Scientist: The target is a DUF1330 domain-containing protein from the Terrabacteria group, possibly just one domain of it: MRPIQPGAGNRADLADLGDRAPVGFGKRPDSFHSDAVFLKAPLTAAKAMQVVRLRDGVDRAWPGTGVVYFERLSAERTRSKMSAIVGTPEYQRMTIRSWSTTTKLLALLDEG

The starting nanobody, numbered sequentially along its chain, is: EVQLVESGGGLVQAGGSLRLSCVASGIIYDSHYLAWYRQPPGNERDWVATISRREEFYADSVKGRFTVSRDNAKNTLYLQMNSLEPEDTATYYCWDPNANIWGQGTLVTVSS

Co-folded model of the target and the binder:
Amino acid sequence: MRPIQPGAGNRADLADLGDRAPVGFGKRPDSFHSDAVFLKAPLTAAKAMQVVRLRDGVDRAWPGTGVVYFERLSAERTRSKMSAIVGTPEYQRMTIRSWSTTTKLLALLDEG
Amino acid sequence: EVQLVESGGGLVQAGGSLRLSCVASGIIYDSHYLAWYRQPPGNERDWVATISRREEFYADSVKGRFTVSRDNAKNTLYLQMNSLEPEDTATYYCWDPNANIWGQGTLVTVSS
Repeated sequence: MRPIQPGAGNRADLADLGDRAPVGFGKRPDSFHSDAVFLKAPLTAAKAMQVVRLRDGVDRAWPGTGVVYFERLSAERTRSKMSAIVGTPEYQRMTIRSWSTTTKLLALLDEG
Repeated sequence: EVQLVESGGGLVQAGGSLRLSCVASGIIYDSHYLAWYRQPPGNERDWVATISRREEFYADSVKGRFTVSRDNAKNTLYLQMNSLEPEDTATYYCWDPNANIWGQGTLVTVSS
């Protein structure tokens, strides 16, 4: 199965998402808000990375296959530039899910 | 402590080529995501390219002209820039988003 298309909700897609995540992503939830930004075709990670803006010391982002991984420092959330994507045309093809929700879904699928 | 030092910038005529280097010190021995950004004069930093263990990602404006690569034995990230255009003029930065560390930048000027 190849799709990294909308609704990356099946177990194989979620497992692959976790395996490809940057080292340490989502591992410090007390300090960071970690999100997966799922991308609907034809929006690519390359295009999404061009519209994502980062506040130095607050935001970080990594491209992935059909996704952008985004983290922001919780203590500085009001300084984050993450909300800038809302004003872009690309936002119409984005679905943002918290990493905690994503990993909980993966854990439930693995139990079944 | 991770430090990133870019080099290889300079003045080049349109159509020319340059190879940028980013030497990393500290702990980047394996599958870190490393990125190139550029800041045109008077503008914000724009994403250019990212290399991970499995994939390379490029901004649309540089795809087919720029190649990101790395030499883990030398802790060095490279950006090969071909078919340079005046709009490629910028200060180029190397970034380790996991450590949230930027280099000092290297200036590339492309004359018409």

Colleague: Every structure and every effect on binding here is a computational prediction, not a measurement.

Scientist: What happens with Y33E in CDR1 and P97G in CDR3?

Colleague: The binder's Y33 hydrogen-bonds to the backbone of target R20 and rests against P22 and W62. Its P97 also meets W62 and makes a backbone hydrogen bond to target R60. The pair is expected to reduce affinity sharply, leaving no reliable binding pose. Losing two rings beside W62 may be responsible, though the effects can't be separated.

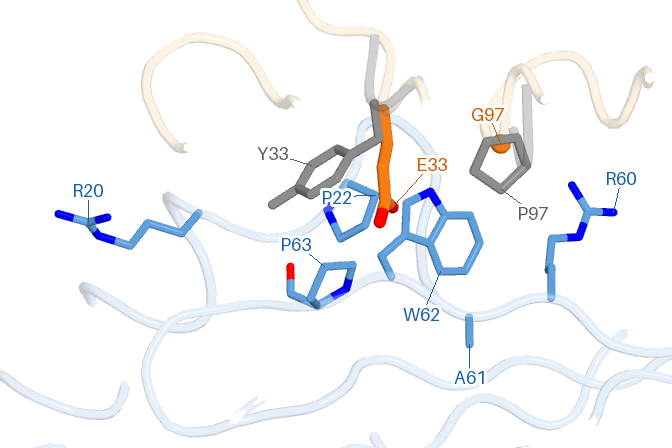
Y33E and P97G overlaid on the earlier pose near target R20, P22, R60 and W62, with old side chains gray, new ones orange and target residues blue. These views use one predicted model apiece and draw its polar contacts as dashes; some don't hold up in repeat predictions, and the text doesn't count them.

Scientist: And P97S alone?

Colleague: That replaces the same proline beside target W62 and R60, and a large reduction in affinity is expected. No convincing pose emerges. Proline probably supplies both a nonpolar surface for the tryptophan and a constraint on CDR3's shape, and serine offers neither.

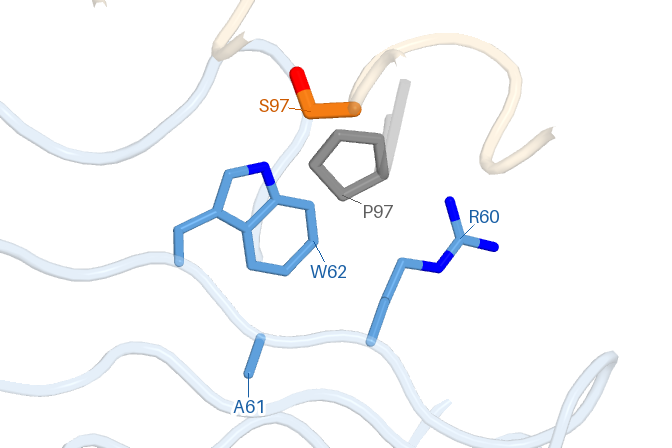
P97S overlaid on the earlier pose, with target R60, A61 and W62.

Scientist: What about its neighbor, N98Y?

Colleague: N98 makes a backbone hydrogen bond to target R60. The substitution is expected to enhance affinity, so this design becomes the template for further changes. Y98 keeps that bond and also lies against G24 in a target loop. Glycine leaves its backbone exposed, plausibly giving a flat ring somewhere to settle.

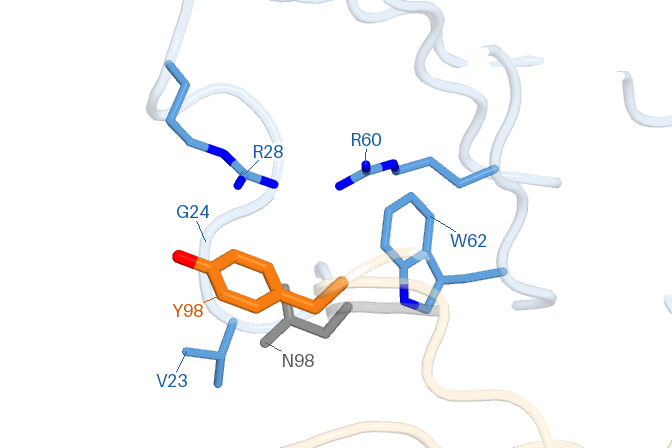
N98Y with target V23, G24, R28, R60 and W62.

Scientist: How do S31R and H32Y fare in CDR1?

Colleague: S31 only grazes target V23, and H32 has no persistent contact. Together the substitutions are expected to enhance affinity, and both enter the template. Neither new residue touches the target consistently, so the contacts don't explain the gain.

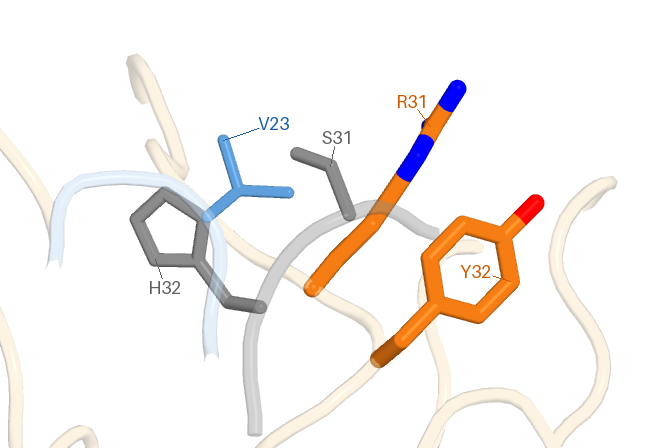
S31R and H32Y near target V23.

Scientist: What does T50R do in CDR2?

Colleague: T50 sits against P63 on a target strand. With arginine, affinity is expected to fall steeply, and the binder has no dependable pose. A long, charged side chain probably fits poorly where a compact one meets the proline.

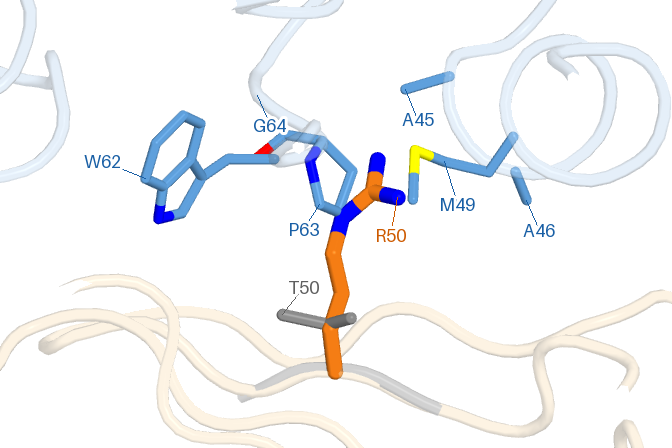
T50R overlaid on the earlier pose, with target M49, W62, P63 and G64.

Scientist: Suppose we combine F57Y and Y58A, also in CDR2?

Colleague: F57 covers target A45, P63 and G64, while Y58 just brushes A46. This design is expected to reduce affinity greatly, and its placement is uncertain. It adds a hydroxyl at a largely nonpolar patch and removes a ring that might support the binder's own structure, but neither substitution can be singled out.

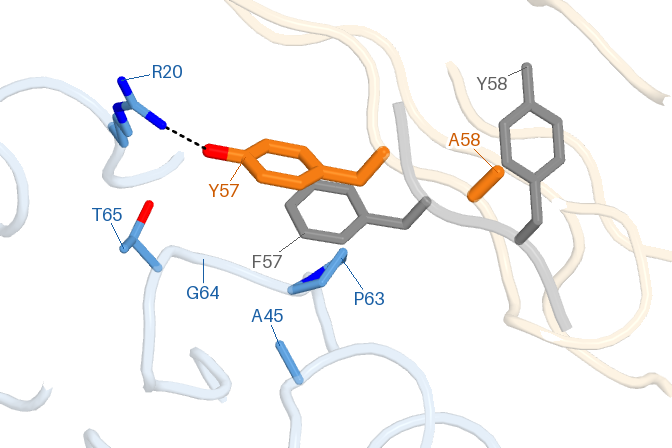
F57Y and Y58A with target A45, P63, G64 and T65.

Scientist: And D30L in CDR1 with N100R in CDR3?

Colleague: D30 touches target V23 and hydrogen-bonds to its backbone. N100 has only glancing contact with target D56, G57 and R60. A large loss of affinity is expected, with no trustworthy pose. Leucine can't make the side-chain hydrogen bond, and the new arginine could crowd or repel target R60. Either explanation is tentative.

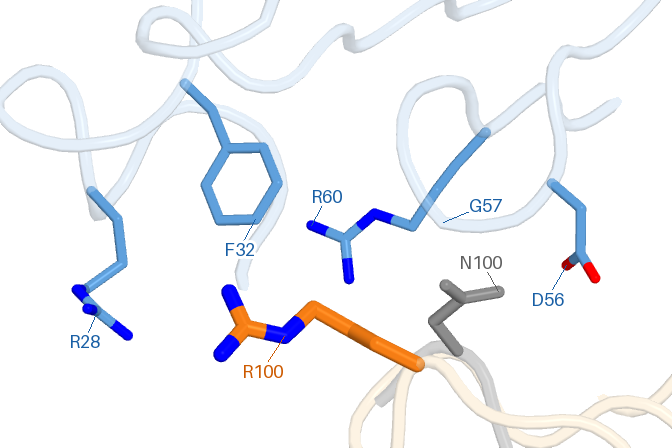
N100R near target R28, D56, G57 and R60.

Scientist: How about Y33L with Y58H?

Colleague: Y33 spans target R20, P22 and W62, and Y58 skims A46. The combination is expected to reduce affinity substantially, and no clear binding arrangement remains. Leucine is hydrophobic but lacks the broad aromatic face that may suit P22 and W62. The histidine could also contribute.

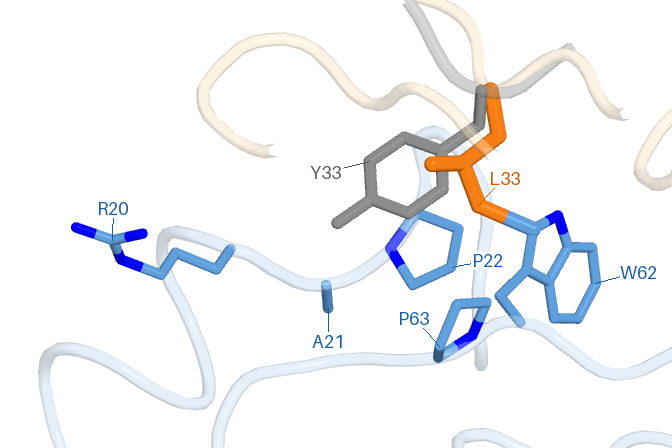
Y33L with target R20, P22, W62 and P63.

Scientist: What if F57Y is paired with P97I?

Colleague: F57 lies on target A45, P63 and G64, and P97 engages W62 and R60. Affinity is expected to drop markedly, although both new residues preserve those contacts. Elsewhere, binder Y32 gains contact with target V23 and binder R54 with target R20. Binder Y98, however, loses the packing and backbone hydrogen bond it has with target R28 in the template. A shift in CDR3 without its proline is one possible cause.

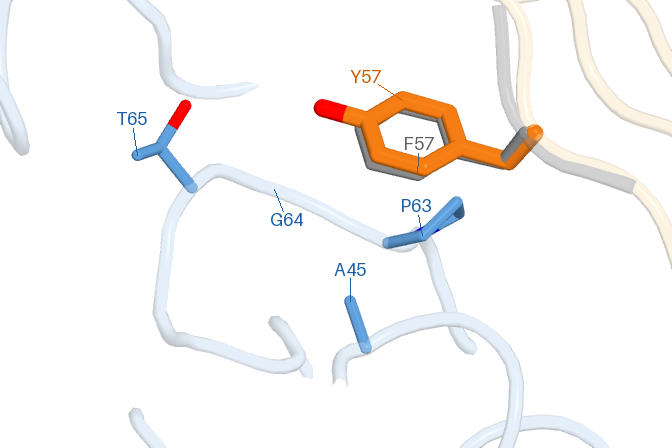
F57Y with target A45, P63, G64 and T65.

Scientist: And Y29V in CDR1 together with P97Q?

Colleague: Y29 rests on target V23 and G24, while P97 meets W62 and R60. These substitutions are expected to reduce affinity. V29 has no lasting contact. Q97 touches target P22 and W62 and hydrogen-bonds to the V23 backbone, but the bond to R60 is gone. Binder W95 trades target L54 for W62, and binder Y98 loses its G24 contact and its backbone bond to R28. The new contacts apparently don't make up for those lost.

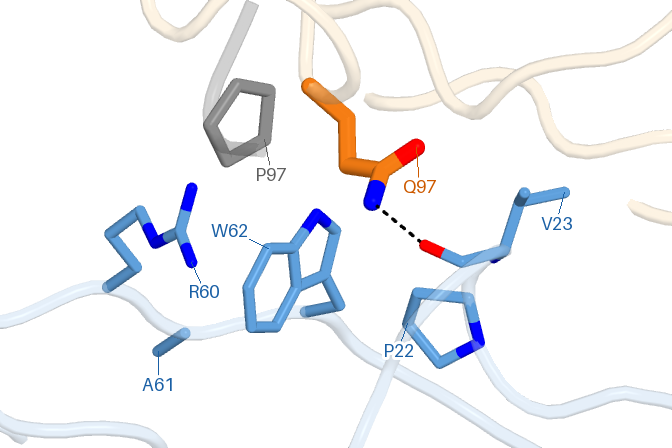
P97Q with target P22, V23, R60 and W62.

Scientist: What comes of D30S?

Colleague: D30 has its contact and hydrogen bond with target V23. Affinity is expected to stay about the same, and the template keeps aspartate. S30 makes no consistent contact, so those interactions seem dispensable. The loss with D30L and N100R therefore probably involves more than that missing bond.

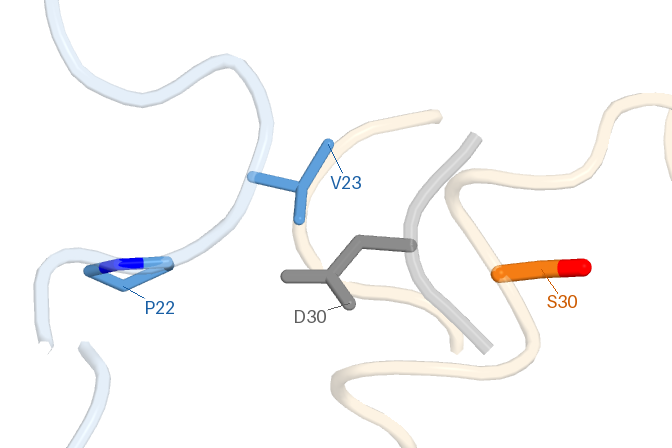
D30S near target P22 and V23.

Scientist: And Y98I?

Colleague: Y98 lies against target G24 and R28, with backbone hydrogen bonds to R28 and R60. Isoleucine is expected to reduce affinity considerably. Both bonds survive, but the side chain meets W62 instead of G24 and R28. Binder W102 also gains a hydrogen bond to target D56. Tyrosine's flat ring likely fits along the glycine and arginine in a way that a branched aliphatic group cannot.

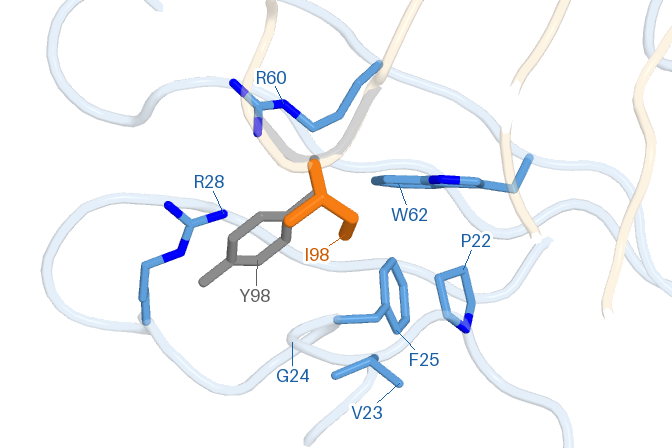
Y98I with target G24, R28, R60 and W62.

Scientist: What about Y33E with F57Y?

Colleague: Y33 contacts target R20, P22 and W62, and F57 contacts A45, P63 and G64. The expected reduction in affinity is large, with no well-defined pose. Glutamate might seem a partner for R20, but it would put charge against the nonpolar P22 and W62. That is a plausible cause, though this pair doesn't isolate it.

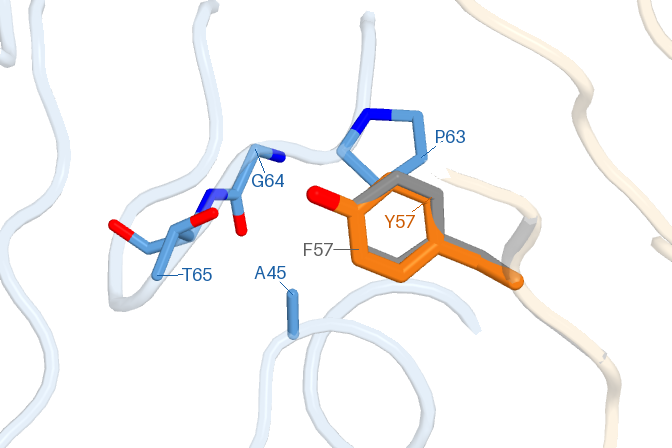
F57Y overlaid on the earlier pose, with target A45, P63, G64 and T65.

Scientist: How does Y58D with Y98P turn out?

Colleague: Y58 lightly touches target A46, while Y98 engages G24, R28 and R60. Together they are expected to reduce affinity severely, and the pose becomes unreliable. Proline removes the aromatic ring and the backbone NH, and may bend CDR3 unfavorably. The share due to Y58D is unknown.

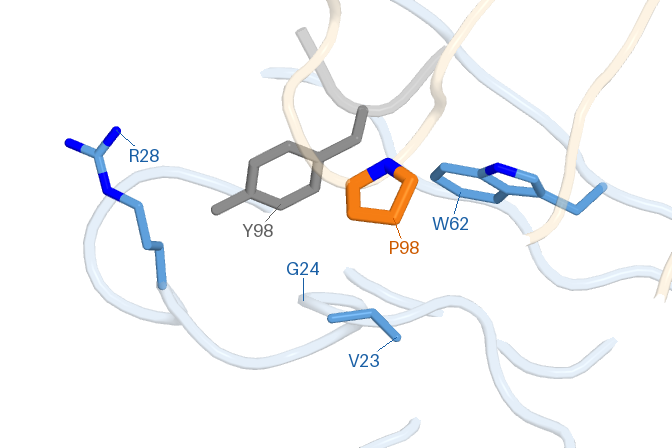
Y98P with target V23, G24, R28 and W62.

Scientist: And Y33W with F57Y?

Colleague: Again, Y33 meets target R20, P22 and W62, and F57 meets A45, P63 and G64. Little change in affinity is expected, so the template stays as it is. W33 loses the R20 bond but covers P22, W62 and P63. Y57 keeps P63 and G64 without A45, and binder W102 gains a hydrogen bond to target D56. Both this design and the preceding Y33E design carry Y57, so their difference points to position 33, where an aromatic face appears to suit the target far better than a charge.

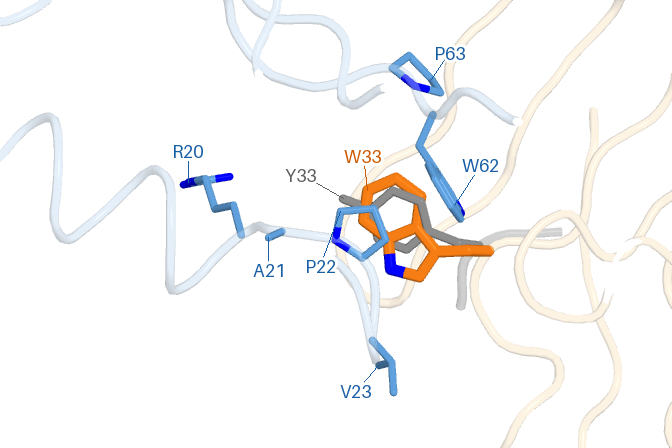
Y33W with target R20, P22, W62 and P63.

Scientist: What happens with E55Q in CDR2 and Y98H?

Colleague: E55 hydrogen-bonds to target T65, and Y98 contacts G24, R28 and R60. This pair is expected to reduce affinity heavily, with no credible pose. Histidine is smaller and more polar than tyrosine and may cover the target loop less well. Removing the glutamate's charge could matter too.

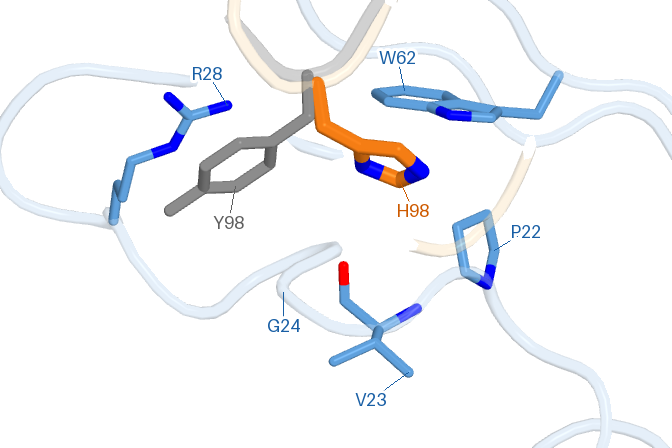
Y98H overlaid on the earlier pose, with target V23, G24, R28 and W62.

Scientist: And I28T in CDR1 with N100G?

Colleague: I28 has no regular target contact, and N100 sits at the fringe of target D56, G57 and R60. The design is expected to enhance affinity and becomes the template. T28 still makes no stable contact, and G100 only grazes R60. In the framework, binder Y37 now meets target L54, and binder W102 hydrogen-bonds to D56. Glycine may let the framework settle closer, but neither substitution is isolated, and the W102 bond also appears in designs with no predicted gain.

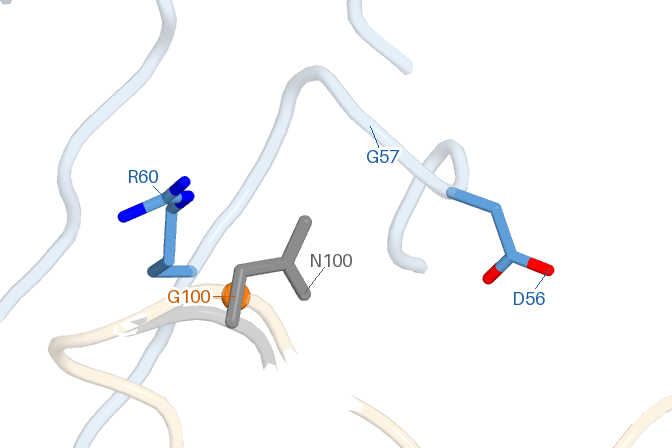
N100G near target D56, G57 and R60.

Scientist: Which design is best overall?

Colleague: That one, carrying I28T, S31R, H32Y, N98Y and N100G. It has a confidently predicted interface and is expected to have much higher affinity than the starting nanobody. Its sequence is: EVQLVESGGGLVQAGGSLRLSCVASGITYDRYYLAWYRQPPGNERDWVATISRREEFYADSVKGRFTVSRDNAKNTLYLQMNSLEPEDTATYYCWDPYAGIWGQGTLVTVSS

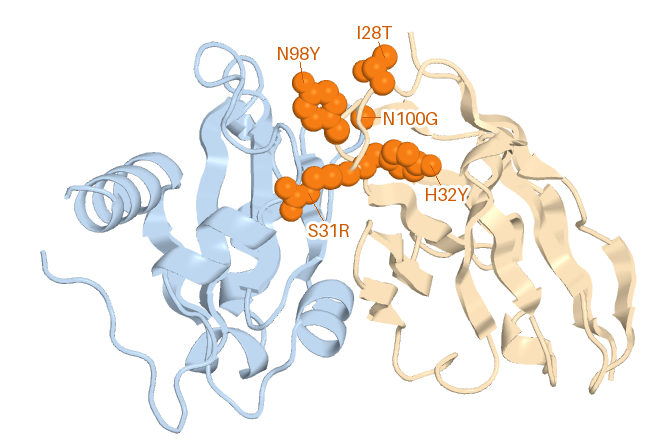
The final complex, with the target pale blue, the binder pale orange and side chains that differ from the start as orange spheres.

Scientist: So what does this target want from a binder?

Colleague: The predictions favor rings against its nonpolar surfaces and exposed loop: tyrosine or possibly tryptophan at binder position 33 for target P22 and W62, proline at 97 for W62, and tyrosine at 98 for G24 and R28. Compact T50 and aromatic F57 cover target P63, and binder Y29 meets target V23.

The framework contributes too, though no design tests those positions. Binder W47 lies on target A46, M49 and Q50, and binder Y37 on L54. Binder E44, R45 and D60 form salt bridges with target K81, D56 and K47, respectively.

R31 with Y32, and T28 with G100, are favored as pairs, while position 30 tolerates serine. The predictions argue against replacing P97, putting arginine at 50, or giving up the aromatic ring at 33 or 98. Replacing Y58 also calls for caution, although it only ever changes alongside another residue.